Interviewer: What stands out at this site on YcgR, the c-di-GMP-binding flagellar brake protein from Marinobacter?

Designer: A valine in a loop of small and polar residues, which the starting nanobody meets with both its framework and CDR3. All the structures and binding outcomes here are computed, and none is measured.

Interviewer: The target sequence is: MQVNAGIQITDSSGETFTGTCIDLSATGMQLLVDRPMEVGATLSTRMDSADAQVAALETECEVMRCQQQDDGYLLGVNITRLAQ

The starting nanobody is: QVQLVESGGGLVQTGGSLRLSCAASGRTDSIEQMGWFRQAPGKEREFVSSISGDAGLTFYANSVKGRFTISRDNAKNTVYLQMNSLKAEDTAVYYCAAGPQFFPFGVAESFYDYWGQGTQVTVSS

The two are predicted to dock like this:
């Protein structure tokens, strides 16, 4: 599902930055970010709902691919855990 | 066409539990998302929880997160809502809904084409 939504990303060092979730499925995401990431790296993500009464989607992910593009880096990630 | 039938509602005391079921029939292969909504007397119908049709991404209203759990059986034709630690504010008619497209969170009623008749949940002190 193409979503084009802002997403907060936290890397394994604990640094938090913002990317764009381009596509979301039950098993993975495509993320557009401003920096490259190694295949196999782990990330935590948080996507807020536009409805403040609805809980954010929080995930743990593993980077499966990273491809440079004109406006950043496109990451393919697998969702390894839902933090509910 | 898809038909949805809810069951499992009833009367329960504060702190109790209920498990709602929603059985889908008909063209169930067209369902990508299912959800639960509820309507208390005098209030607008509100989002409770949703689940994606394929892989079980789940979403919850803040008012129920940690107390309610949405799940689906292996056949993907039945969705459940396990409701624990029930409060008087949970009293409502609960509706099952189904839609042909996954929308993250699934909170708007317009995302769902098919609706059940509703099942009453009453939580008494």
């Amino acid at each position: 599902m193409q979503v084009n939504a802002g997403i907060q990303i936290t890397d394994s060092s604990g640094e938090t930055f913002t990317g764009t979730c381009i596509d979301l499925s039950a098993t993975g995401m495509q993320l557009l970010v401003d920096r490259p990431m190694e295949v196999g790296a782990t990330l935590s993500t948080r996507m807020d709902s536009a409805d403040a009464q609805v809980a954010a989607l929080e995930t743990e992910c593993e980077v499966m691919r990273c491809q440079q593009q004109d406006d950043g880096y496109l990451l393919g990630v697998n969702i390894t855990r839902l933090a509910q | 066409q898809v038909q949805l039938v809810e069951s499992g509602g009833g009367l329960v005391q504060t702190g109790g539990s209920l498990r709602l079921s929603c059985a889908a029939s008909g063209r169930t292969d067209s369902i990508e998302q299912m959800g639960w909504f509820r309507q208390a007397p005098g209030k607008e119908r509100e989002f409770v929880s949703s689940i994606s049709g394929d892989a079980g991404l789940t979403f919850y209203a803040n008012s129920v997160k940690g107390r309610f759990t949405i799940s689906r059986d292996n056949a993907k034709n039945t969705v459940y809502l396990q409701m624990n630690s029930l409060k008087a504010e949970d009293t409502a008619v609960y509706y099952c809904a189904a839609g042909p497209q996954f929308f993250p969170f699934g909170v708007a009623e317009s995302f769902y084409d098919y609706w059940g008749q509703g099942t009453q949940v009453t939580v008494s002190s």

Numbering straight along each chain, with no antibody scheme, what touches what?

Designer: That valine is target V54, contacted by binder F47, F105 and V107. Binder Y60 and N62 hydrogen-bond to the same loop's backbone. CDR2 lies against target L24, A26, L57 and L82, while binder F102 and P104 reach the target's N-terminal end.

Interviewer: After L57F/T58L/F59N/F102I, how well does this binder bind?

Designer: Probably far less well, and no reliable pose emerges. Originally, binder L57 rests on target L24, A26 and L82, T58 makes a backbone hydrogen bond to target Q84, F59 covers target L57, and F102 meets target M1 and L24. Disturbing so much hydrophobic packing may be the cause, but no single change can be blamed.

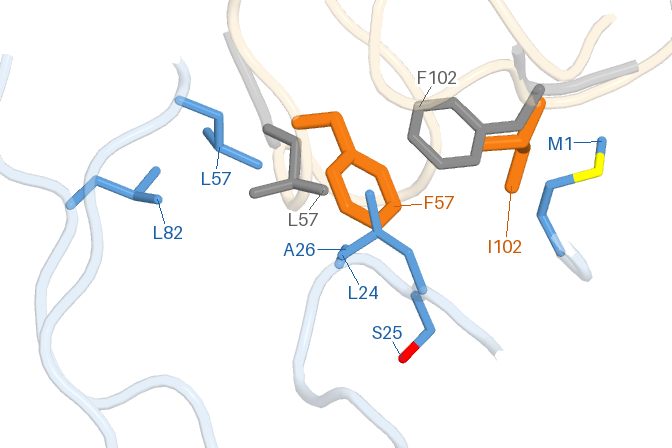
L57F and F102I overlaid on the earlier pose near target M1, L24 and A26, with old side chains gray, new ones orange and target residues blue. In every panel, a dashed line is a polar contact in that particular model; a bond that most other predictions lack is treated as absent in the text.

Interviewer: Does binding survive T58P intact?

Designer: Yes, it is predicted to stay about the same. Proline gives up the backbone hydrogen bond to target Q84 but leans on target L82, and binder L57 picks up target L57. The trade looks even, so the starting design stays.

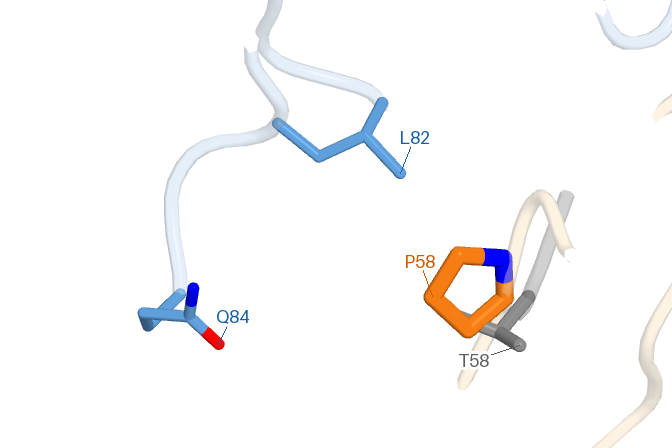
T58P beside target L82 and Q84.

Interviewer: Is Q101Y an upgrade?

Designer: No, more of a predicted sidegrade. Neither glutamine nor tyrosine at this CDR3 position keeps in contact with the target, so the ring apparently adds nothing. Q101 stays.

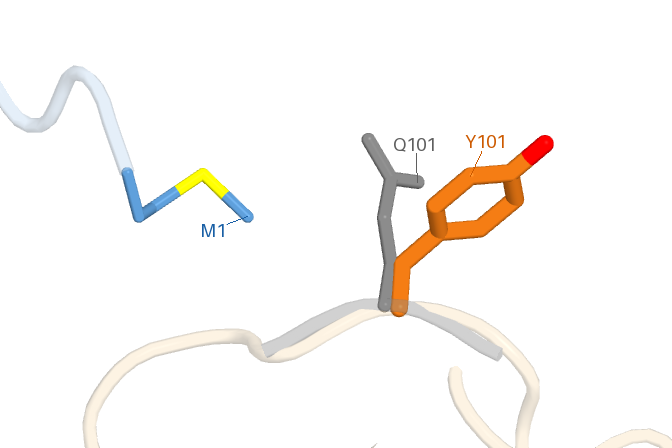
Q101Y, shown with target M1.

Interviewer: Does the binder bind the target better with F103Y/F105L?

Designer: No, the prediction is far worse, without a dependable pose. Binder F103 only grazes target M1, whereas F105 spreads across target M47, D48, S49, V54, A56 and L57. Leucine probably cannot cover what that broad ring does, though the pair doesn't isolate it.

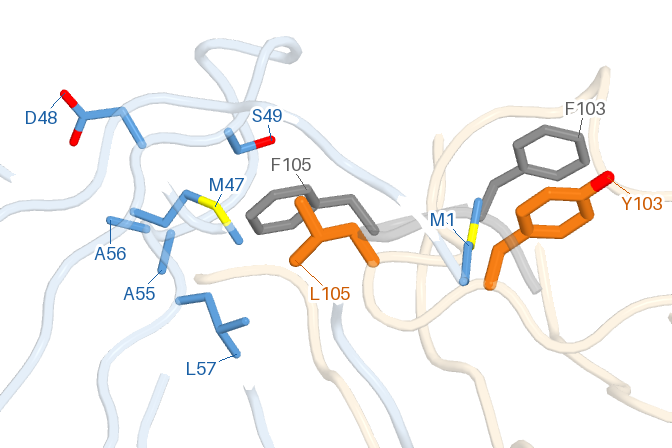
F105L and F103Y with target M1, M47, S49 and L57.

Interviewer: How would you describe the impact of F105Q/V107G on binding?

Designer: Strongly negative, most likely, and the model cannot place the binder with confidence. Both original side chains rest on target V54. A polar glutamine and a bare glycine would plausibly strip away much of that valine's hydrophobic cover.

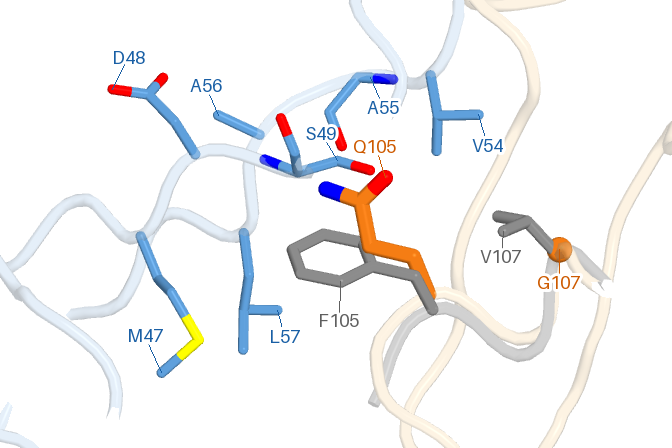
F105Q and V107G overlaid on the earlier pose near target M47, V54 and L57.

Interviewer: What happens to binding after Q33M/P104L?

Designer: It probably improves, making this the best design so far. The contacts don't explain why. Binder position 33, in CDR1, has no lasting target contact either way. P104 sat against target V3 and L24, while L104 only brushes A5 and L24, and binder F105 loses target M47. Both changes carry forward, with the credit unassigned.

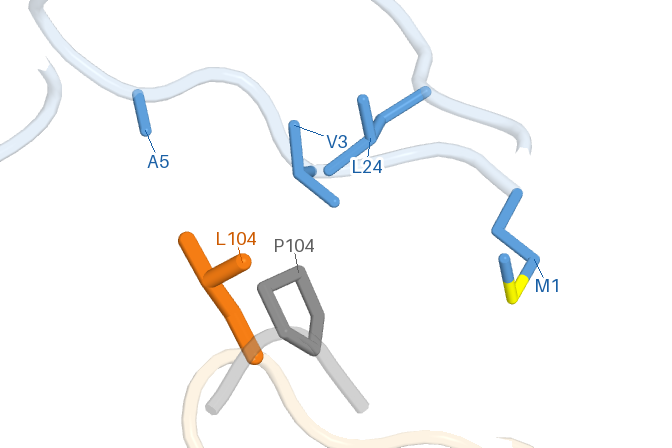
P104L among target M1, V3, A5 and L24.

Interviewer: Does binding hold up under F102N/L104I?

Designer: No, it is predicted to weaken sharply, leaving no trustworthy pose. Asparagine replaces the ring lying on target M1 with a small polar group, and isoleucine branches closer to the backbone than leucine. Either could upset the fit of CDR3.

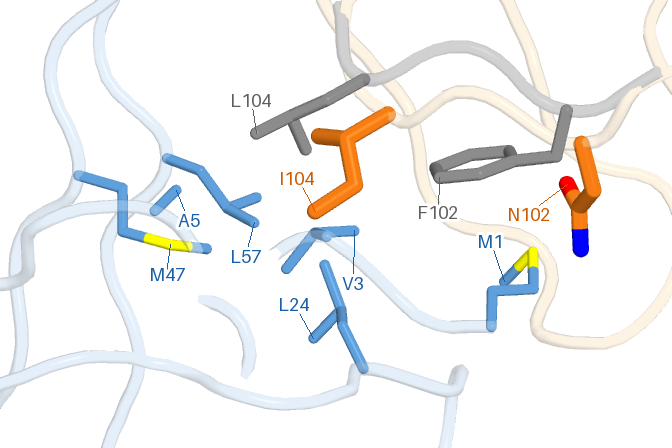
L104I and F102N overlaid on the earlier pose near target M1, V3 and L24.

Interviewer: Would G56L/T58L be an upgrade?

Designer: No, a predicted downgrade. Binder G56 skims target A26 and L82, and leucine there settles on A26. Binder T58 lightly touches target L57 and Q84, and leucine keeps only the touch on Q84. The added packing doesn't pay, perhaps because this CDR2 turn needs glycine's flexibility.

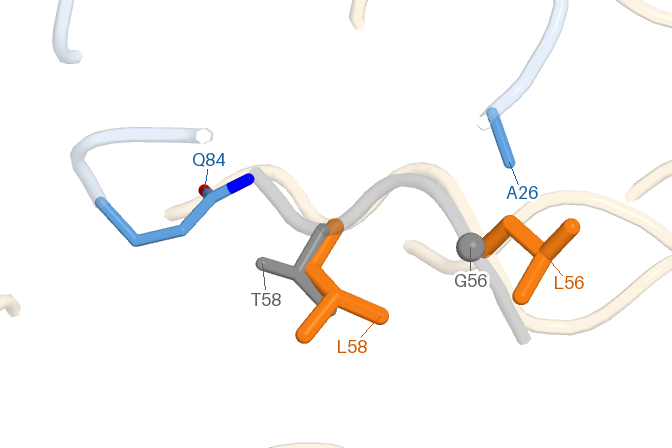
G56L and T58L beside target A26 and Q84.

Interviewer: Is binding any better with D54V?

Designer: No, it is computed to be worse. Binder D54 has only a glancing contact with target A26, and valine has no steady one. That seems too little to explain the loss, so the aspartate may help shape CDR2 or keep it solvated.

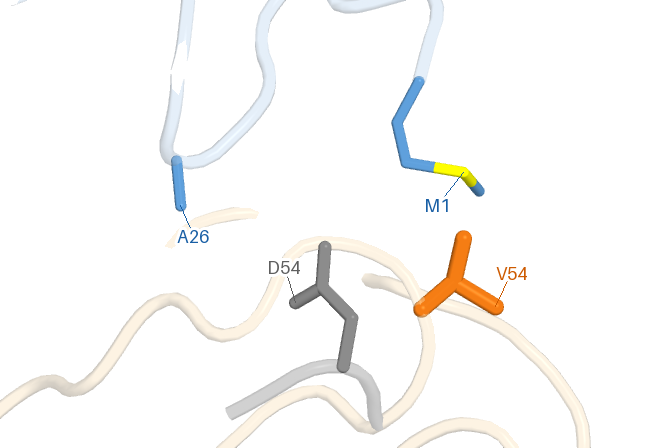
D54V near target M1 and A26.

Interviewer: What impact does L57S/T58I/F59N/F105M have?

Designer: A heavily negative one, most likely, with no convincing pose. Binder L57 covers target L24 and A26, F59 covers target L57, and F105 lies along the V54 loop, while T58 contributes little contact. Small polar groups and a flexible methionine are presumably poor substitutes, though their effects can't be separated.

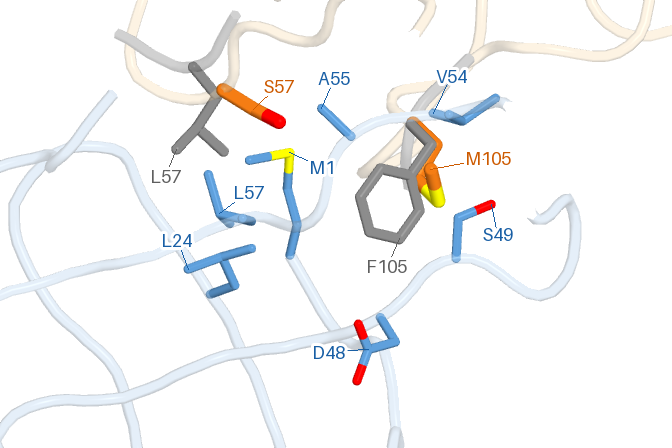
F105M and L57S overlaid on the earlier pose near target L24, V54 and L57.

Interviewer: With M33 and L104 now in place, how well does it bind after T58P?

Designer: Probably far less well than the best design so far, and the pose becomes uncertain. T58's faint contacts with target L57 and Q84 don't account for that. The same change was neutral in the starting design, so tolerance for proline's rigid backbone seems to depend on the rest of the binder.

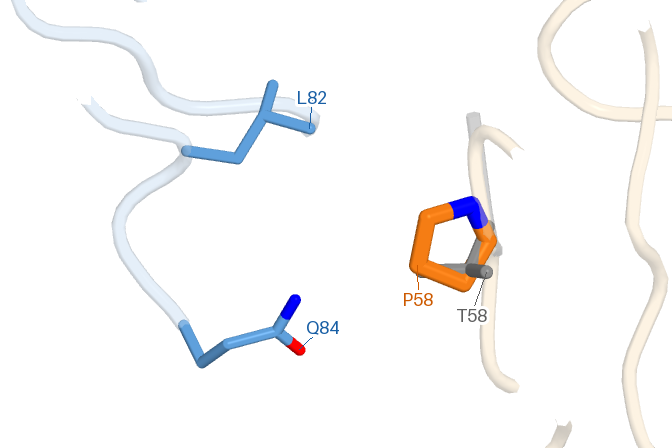
T58P overlaid on the earlier pose beside target L82 and Q84.

Interviewer: Does binding survive V107Y?

Designer: Yes, and it is predicted to improve greatly. Binder V107 reached only target V54, while tyrosine keeps that contact and extends to D51. A long ring with a polar tip plausibly suits a hydrophobic spot bordered by an aspartate. Binder L104 also settles against target V3. This is now the best design so far.

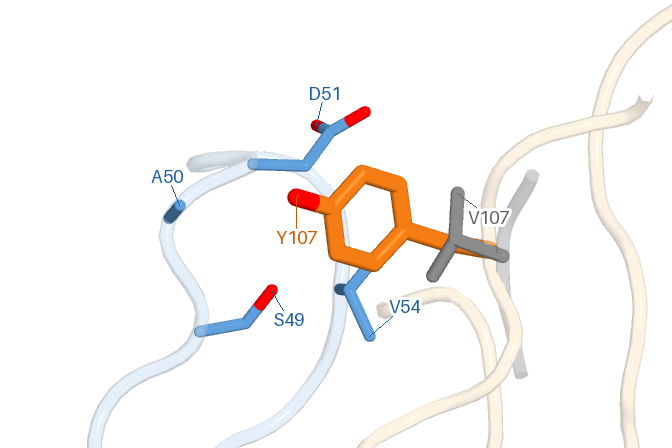
V107Y beside target S49, A50, D51 and V54.

Interviewer: Is S52T/T58R/G99N/L104P an upgrade?

Designer: No, a large predicted downgrade. T58 hydrogen-bonds to target Q84 in the current model, and arginine merely brushes it. P104 trades target M47 for M1 and L24, keeping V3. Binder position 52 shifts a light touch from target M1 to A26, and position 99 stays clear. Binder L57 and F102 gain packing, but Y60 and K65 lose target Q84 and N62 loses target A55. That loosening along the framework may outweigh the gains.

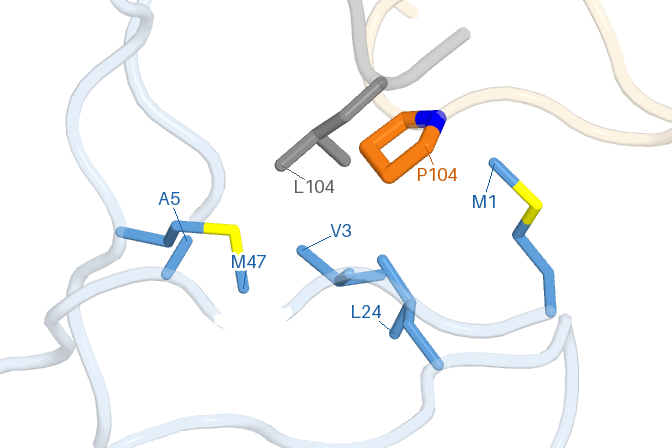
L104P among target M1, V3, L24 and M47.

Interviewer: Does it bind better with A55D/P100N/F103K/F111W?

Designer: Yes, better by prediction, and all of these enter the best design so far. Binder A55 had no steady contact at this stage, but aspartate nestles against target S25 and A26 and hydrogen-bonds to A26's backbone. Binder S52 also gains target M1. The CDR3 changes make no steady target contact before or after. D55 is the visible explanation, though the others could help by shaping CDR3.

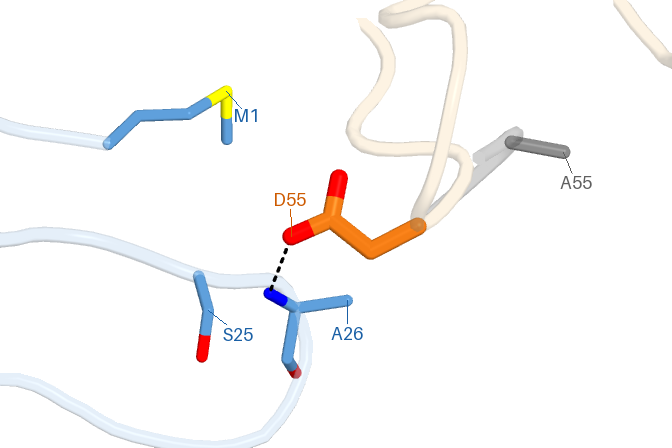
A55D near target M1, S25 and A26, with the old binder overlaid on the new pose.

Interviewer: How would you describe the impact of D55H/L57I/T58R/F102L?

Designer: Negative, most likely. Histidine loses D55's hydrogen bond and only skims target A26. Binder I57 still covers target L24, S25 and A26, L102 still meets target M1, and R58 just grazes target L57. Contact with M1 also passes from binder S52 to L104. The missing hydrogen bond is a reasonable suspect, but it isn't isolated.

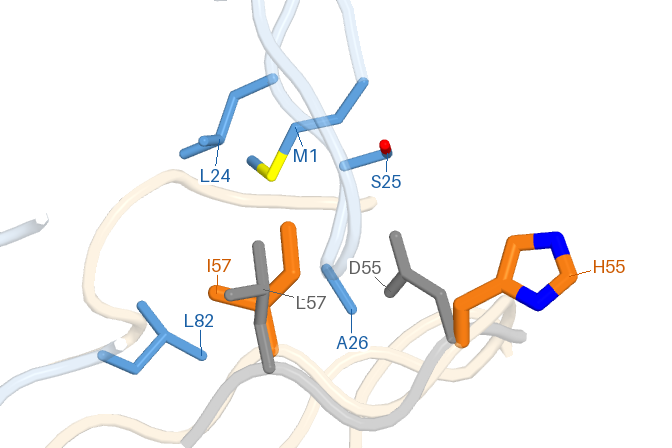
L57I and D55H beside target L24, S25 and A26.

Interviewer: After T58R/Y107V, how well does it bind?

Designer: Probably less well. Valine keeps target V54 but gives up D51, and binder D55 loses its hydrogen bond to target A26. R58 now packs against target Q84 and makes a backbone hydrogen bond to it, while binder D55 and L57 gain target M1 and F102 gains target V3. These apparently don't compensate, which fits tyrosine's earlier benefit.

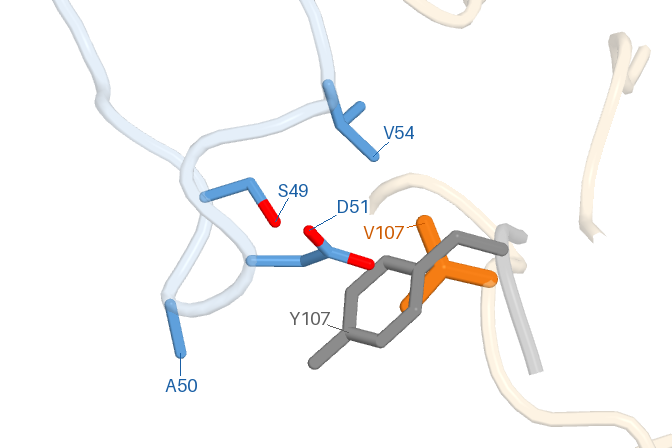
Y107V beside target D51 and V54.

Interviewer: Does binding come through F59D/F102I intact?

Designer: No, it is expected to weaken severely, with no credible pose. Aspartate puts a charge where binder F59 lay on the hydrophobic target L57, and isoleucine replaces the ring on target M1. Burying that charge would be costly, though either change may contribute.

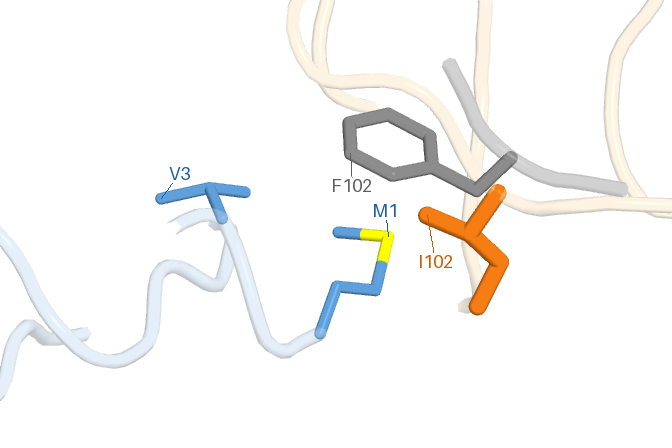
F102I overlaid on the earlier pose near target M1 and V3.

Interviewer: And is F102L/L104Q an upgrade?

Designer: No, a downgrade in the predictions. Binder L102 keeps target M1, but Q104 lies on target M1 and V3 where leucine lay on V3 and M47, and binder S52 loses M1. A polar amide probably suits this greasy patch less well.

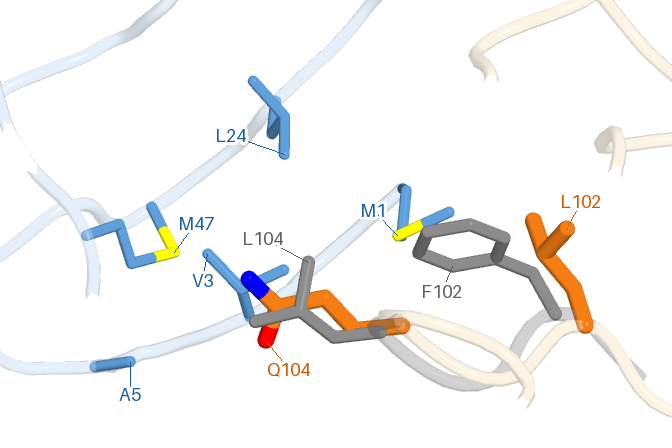
L104Q and F102L among target M1, V3 and M47.

Interviewer: Which design is best overall?

Designer: The one carrying Q33M/A55D/P100N/F103K/P104L/V107Y/F111W. It is predicted to bind far better than the start, with a confidently modelled interface.

Its sequence is: QVQLVESGGGLVQTGGSLRLSCAASGRTDSIEMMGWFRQAPGKEREFVSSISGDDGLTFYANSVKGRFTISRDNAKNTVYLQMNSLKAEDTAVYYCAAGNQFKLFGYAESWYDYWGQGTQVTVSS

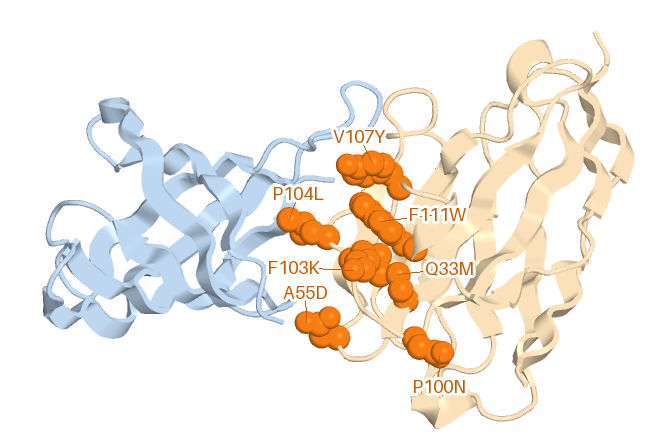
The final complex, with the target pale blue, the binder pale orange and side chains that differ from the start as orange spheres.

Interviewer: What does this target want from a binder?

Designer: The predictions favor aromatic cover around target V54, from binder F47, F105 and Y107. The tyrosine, reaching target D51, is the clearest single gain. Framework Y60 and N62 hold that loop's backbone, with K65 packed alongside.

Elsewhere they favor hydrophobic side chains: binder L57 on target L24 through A26, F59 on target L57, F102 on target M1, and L104 on target V3 and M47. At the edge they favor binder D55, bonded to target A26's backbone, and keeping D54 and T58.

They disfavor shrinking those hydrophobic side chains or making them polar, adding bulk at binder positions 56 and 58, and proline at 58 in the improved binder. Most of that evidence comes from combined changes, so it says more about each patch than about any one residue.